Q: A phenylalanine sits in a short loop between two helices of the target, a LuxR C-terminal-related transcriptional regulator from Cytophagales. Our candidate partner is an 81-residue minibinder.

The target: MRKIKEEVVLTSREKEVLGLILKEFTAREIADKLFIAQSTVETHRKNLIHKTGVRNTMGLVKYGVEHGF

The starting binder: MEEIIALIRALERLERALLASGKDSREARKLLRDIREEIRQTKKFKRKARKGASEKEIRDKVSDVSFALALRRQRFRRILA

The predicted pose of the binder on its target:
């Protein structure tokens, strides 16, 4: 039996953004560290919230701690 | 590195299209700033990568800029509507 499953996991970049959020960097600081626009950081944060099922940035912090980020 | 250069050019083309559209709403001005910031950051990465970025770092950056370009194109289409 073949299972075709679309795995929605965090991309390498999403994991990196999450790690920086846990270190309490601002969106601007993250943008500068990753060489991306600040609004792109905000979109990554929204995608992280959606993918992890948390409600907000506080939820992302809790998620990252629980998963060893 | 050719992918990064192509993406910079695509962003610059989008910038010119937005300017040529003549749109000057708050949304258009914010989009223009966002496009310009992405260009600036990507060019900064390109200069730094010449000194020794890994293939993985470059691939990750290509993914980032491609994502940003798609977002900017979608916002542009909404502005033109």

What are the answers based on?

A: Every structure and outcome here is computed, and no affinity is measured.

Q: Take E38Y, in the binder's second helix. Glu38 has no dependable contacts, since the starting design cannot be placed confidently on the target. Does predicted binding hold up?

A: No, it weakens. The mutant's placement is also uncertain, so contacts cannot explain the drop. The starting sequence remains the working design.

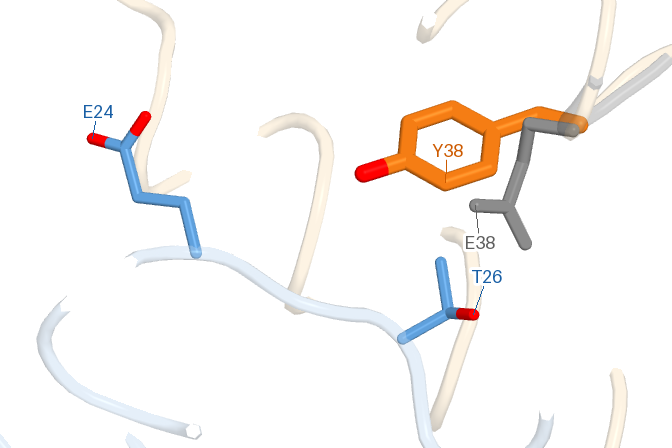
E38Y near target Glu24 and Thr26, with the old binder overlaid on the new model, the old side chain gray, the new one orange and target residues blue. Throughout, dashed lines are the polar contacts of just the one model drawn; some don't hold up in repeat predictions, and the text doesn't count them.

Q: Is R72Y, in the third helix, predicted to gain affinity? Arg72 likewise has no known partner.

A: Yes, by a large margin. The binder now settles into a credible position, with Tyr72 hydrogen bonding to target Ser39. The rigid ring probably presents its hydroxyl to this small polar residue in a way that flexible arginine cannot match. This becomes the working design.

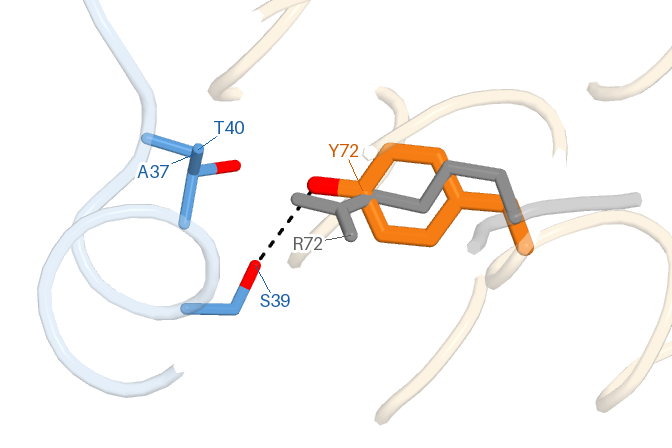
R72Y beside target Ala37, Ser39 and Thr40.

Q: In the same helix, Lys56 hydrogen bonds to target Ser12, while Asp60 rests against target Arg13, near the like-charged Glu16. Would K56N with D60W improve on the working design?

A: No, the prediction is a setback. Trp60 lies against target Ser12 and Arg13, but the shorter Asn56 has no lasting contact. Losing the hydrogen bond, or the acid beside the arginine, may outweigh any relief from repulsion. Neither replacement is kept.

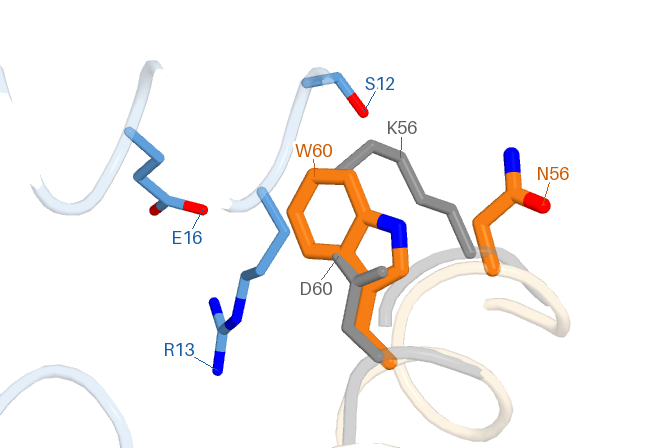
K56N and D60W with target Ser12, Arg13 and Glu16.

Q: Y72W replaces the tyrosine bonded to target Ser39. Does modelled binding survive intact?

A: No, it weakens sharply. Trp72 only grazes target Ala37, Ser39 and Thr40, though binder Glu38 gains contact with target Ile36. An aromatic ring alone seems insufficient, which suggests that the hydroxyl and its position matter. Tyr72 stays.

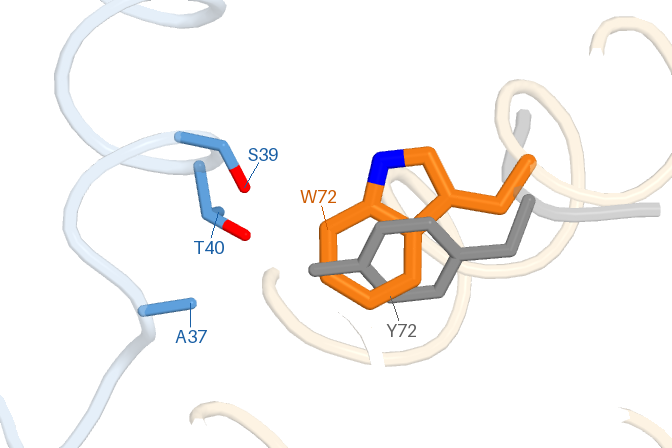
Y72W beside target Ala37, Ser39 and Thr40.

Q: Asp34, in the second helix, leans on target Ser39. Is D34N expected to raise affinity?

A: No, predicted affinity falls. Asn34 keeps that contact, but binder Glu37 no longer rests on target Gln38. The two side chains are nearly the same shape, so the lost charge or altered hydrogen bonding may be responsible. Asp34 stays.

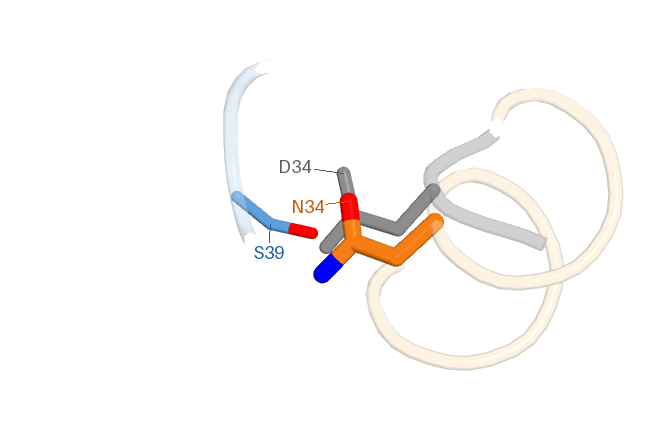
D34N next to target Ser39.

Q: Phe45, in a binder loop, lies against the target's loop phenylalanine, Phe35. Would swapping in F45Y give a better binder?

A: No, it is predicted to be a lateral change. Tyr45 meets the same target ring, and its hydroxyl apparently adds nothing. The working design is unchanged.

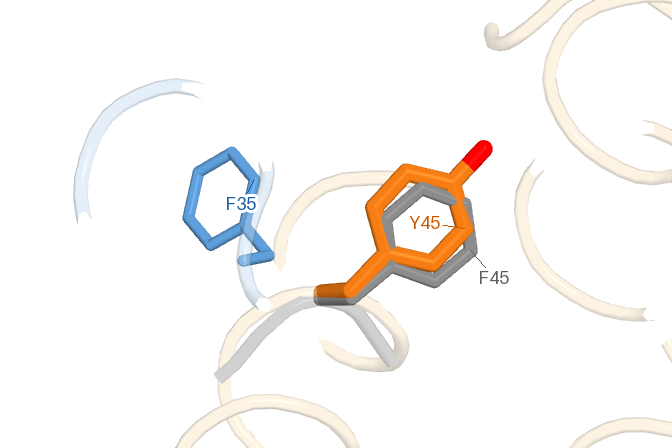
F45Y next to target Phe35.

Q: Gln41, in the second helix, hydrogen bonds to target Asp32 and covers target Phe35 and Ile36, while Tyr72 bonds to target Ser39. Does predicted binding withstand Q41K with Y72K?

A: No, it is much weaker, and the binder has no reliable placement. Losing the tyrosine could be enough, given Y72W, but the share due to Lys41 is unknown. Both replacements are dropped.

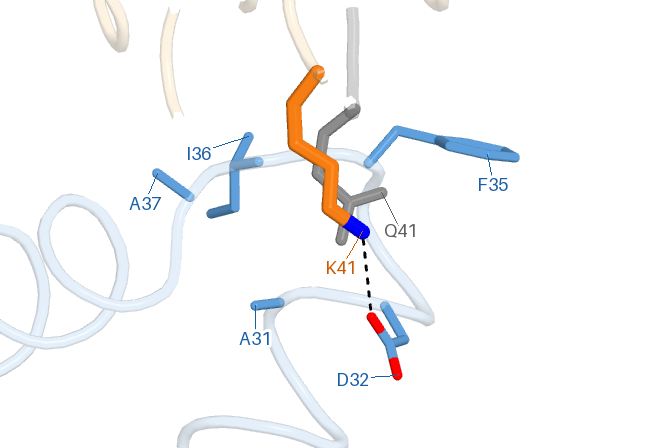
Q41K with target Asp32, Phe35 and Ile36.

Q: Thr42, in the second helix, just brushes target Phe35. Does T42V increase computed affinity?

A: No, it reduces it. Val42 brushes the ring just as lightly. Binder Lys61 gains a hydrogen bond to the backbone of target Leu34 but also comes close to target Arg13, and repulsion between those positive charges may contribute. Thr42 stays.

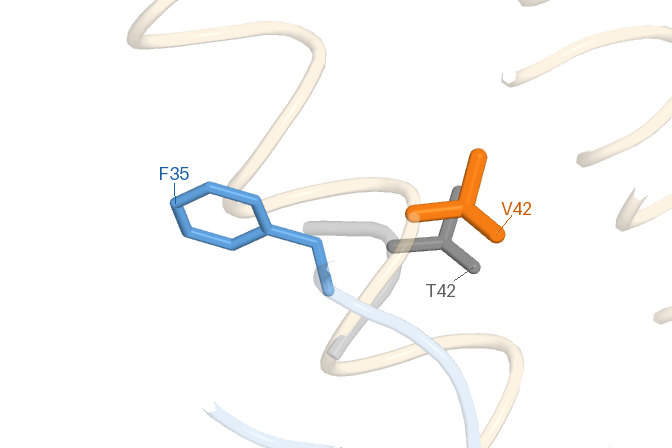
T42V next to target Phe35.

Q: Back to loop residue Phe45, resting on target Phe35. Would F45P be a step up from the working design?

A: Yes, a predicted improvement. Pro45 itself has no steady contact with the target. Binder Lys46 now lies against target Phe35 as Lys61 leaves it, and binder Asp64 meets target His44. Proline restricts the backbone, so it may shape the loop to position its neighbors better. F45P joins the working design.

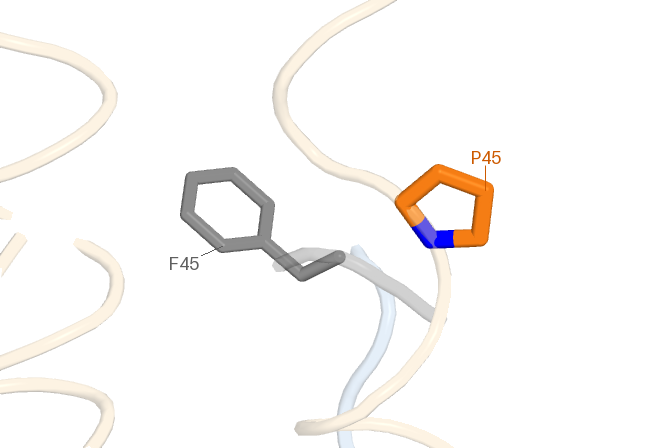
F45P with the old binder overlaid on the new model and no target residue near enough to draw.

Q: In the second helix, Glu37 lies on target Ala37 and Gln38 and hydrogen bonds to the latter's backbone. Glu38 touches target Ala37 and bonds to its backbone and to target Thr40. Is binding expected to survive E37R with E38N?

A: No, it weakens greatly, and the model cannot dock the mutant with confidence. The glutamates sit at the start of a target helix, where exposed backbone NH groups generally welcome negative charge. Reversing one charge and removing the other probably spoils this, so both glutamates stay.

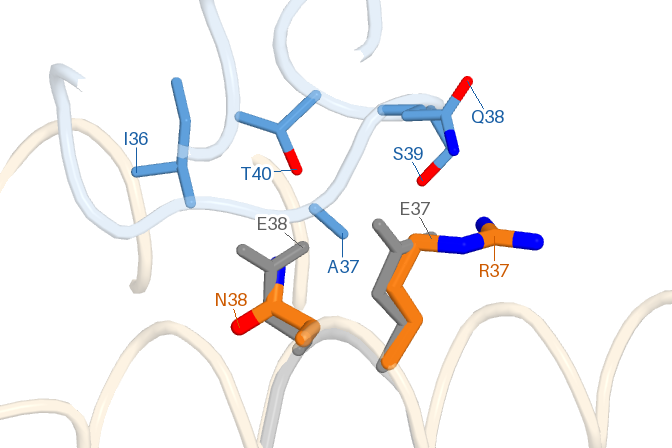
E37R and E38N overlaid on the earlier complex, near target Ala37, Gln38 and Thr40.

Q: In the third helix, Val65 skims target Ile36 and Phe67 sits on target Thr43. Do V65L and F67M together gain affinity?

A: Yes, predicted affinity improves. Leu65 has no regular target contact, while Met67 spans target Thr43 and His44, and binder Asp64 gives up its packing against that histidine. Flexible methionine may follow this surface better than a ring does, or leucine may stabilize the helix. The effects cannot be separated, and both enter the working design.

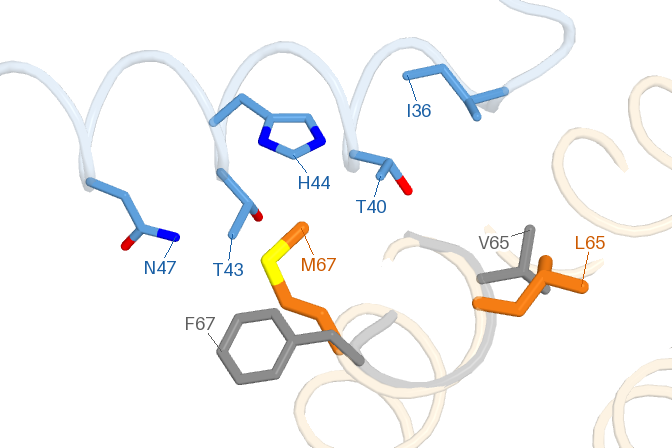
V65L and F67M with target Ile36, Thr43 and His44.

Q: Asp34 touches target Ser39, and Gln41 bonds to target Asp32 while covering target Phe35 and Ile36. Would D34E with Q41F make a better binder?

A: No, it is a major predicted setback. Glu34 merely skims target Ser39 and Thr43, and Phe41 contacts target Phe35, Ile36 and Ala37 but cannot bond to Asp32. The binder shifts, and its Glu37 and Glu38 lose their bonds to the target backbone. New salt bridges from binder Lys56 and Asp60 to target Glu16 and Arg13 apparently fail to compensate. Neither replacement is kept.

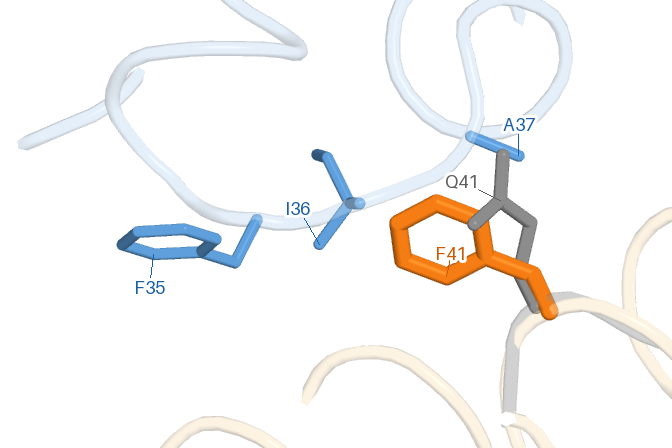
Q41F near target Phe35, Ile36 and Ala37, with the old binder overlaid on the new model.

Q: Q41L alone changes that same glutamine, with its bond to target Asp32 and its cover of Phe35 and Ile36. Does predicted binding stay intact?

A: No, it falls steeply. Leu41 touches target Ile36 and Ala37, without the hydrogen bond. Binder Lys44 loses its salt bridge to target Asp32 and its contact with Phe35, and binder Glu37 loses its backbone bond, although Asp60 pairs with target Arg13. Glutamine's polar tip probably organizes this patch, and it stays.

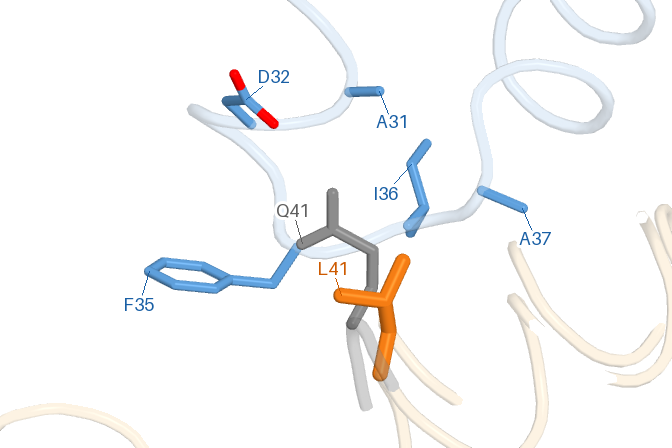
Q41L with target Asp32, Phe35, Ile36 and Ala37.

Q: Pro45 now lightly touches target Phe35. Asp64, in the third helix, forms a salt bridge with target Arg13, rests on Ile36 and hydrogen bonds to His44. Is P45L with D64G an affinity gain?

A: No, predicted affinity drops heavily, and no trustworthy complex emerges. Glycine removes the side chain making those contacts and tends to destabilize helices, though losing the proline may also hurt. Both replacements are dropped.

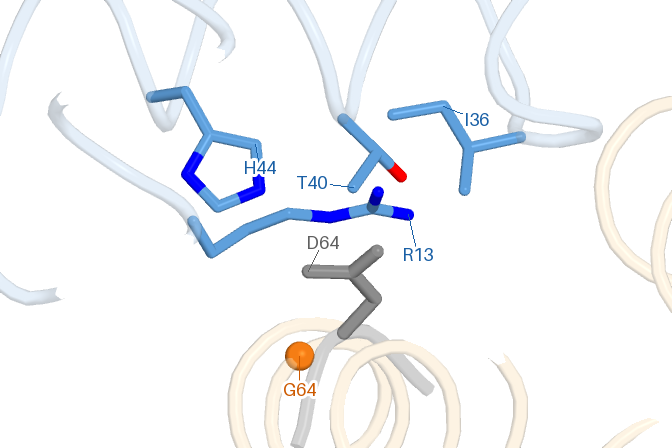
D64G overlaid on the earlier complex, near target Arg13, Ile36 and His44.

Q: Would E37F with P45L improve on the working design? Glu37 lies on target Ala37 and Gln38, bonding to the Gln38 backbone, and Pro45 grazes target Phe35.

A: No, the model predicts a large setback. Phe37 touches only target Ala37. Leu45 and binder Lys48 meet target Phe35, and binder Gln41 gains bonds to the target backbone. However, binder Lys46 leaves Phe35 and Lys44 loses its salt bridge to target Asp32. The new contacts seem a poor trade for those lost, whichever replacement is responsible. Neither is kept.

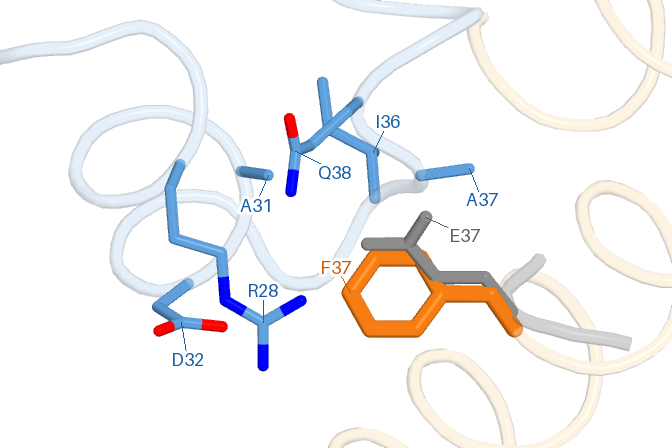
E37F with target Ile36, Ala37 and Gln38.

Q: Glu37 and Glu38 hold the target backbone at Gln38 and Ala37, and Glu38 also bonds to target Thr40. Does modelled binding survive E37N with E38M?

A: No, it weakens severely. Asn37 makes no stable contact, and Met38 simply rests on target Thr40. The binder moves, parting its Asp34 from target Ser39 and its Gln41 from target Asp32 and Phe35. Salt bridges again form at target Arg13 and Glu16, but the glutamates' hydrogen bonds appear more valuable. The working design stands.

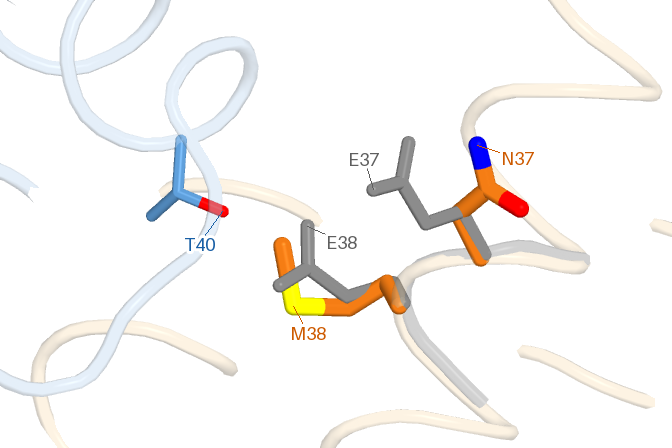
E37N and E38M near target Thr40, with the old binder overlaid on the new model.

Q: Is E37W by itself expected to gain affinity? Glu37 contacts target Ala37 and Gln38 and bonds to the Gln38 backbone.

A: No, predicted affinity is far lower, and the binder's position becomes uncertain. Tryptophan is bulky and cannot accept that hydrogen bond. This single replacement suggests that Glu37 matters in its own right, and it stays.

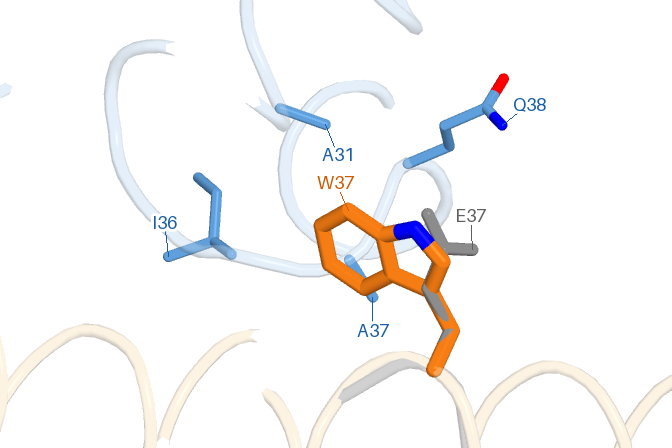
E37W overlaid on the earlier complex, near target Ile36, Ala37 and Gln38.

Q: Which design comes out best overall?

A: The one carrying F45P, V65L, F67M and R72Y. It is predicted to bind far better than the start, with a confidently modelled interface.

Its sequence: MEEIIALIRALERLERALLASGKDSREARKLLRDIREEIRQTKKPKRKARKGASEKEIRDKVSDLSMALALYRQRFRRILA

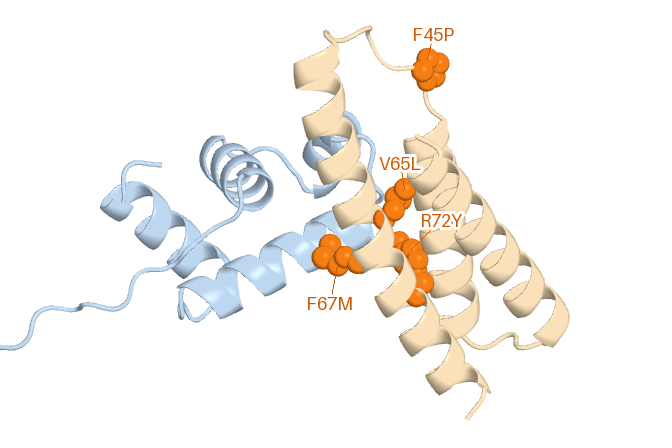
The final complex, with the target pale blue, the binder pale orange and side chains that differ from the start as orange spheres.

Q: What does this target want from a binder?

A: The predictions favor well-placed polar groups around the target's Phe35 loop and the helix that follows it. On the binder, that means tyrosine at 72 for target Ser39, with aspartate at 34 touching the same serine. Glutamates at 37 and 38 bond to the target backbone and Thr40. Glutamine at 41 reaches target Asp32 while covering Phe35 and Ile36, supported by Lys44 and Lys46, and proline suits loop position 45.

Along the binder's third helix, the predictions favor keeping Lys56 for target Ser12, Asp60 beside Arg13, and Asp64 between Arg13 and His44. Met67, introduced together with Leu65, provides flexible packing on target Thr43 and His44, and Leu71 also rests on Thr43. These positions are less certain, since none is changed alone.

The predictions argue against hydrophobic side chains at binder positions 37, 41 and 42, against removing the acids at 34, 37 and 38, and against tryptophan at 72. Extra packing or salt bridges elsewhere are not expected to repay the loss of the central hydrogen bonds.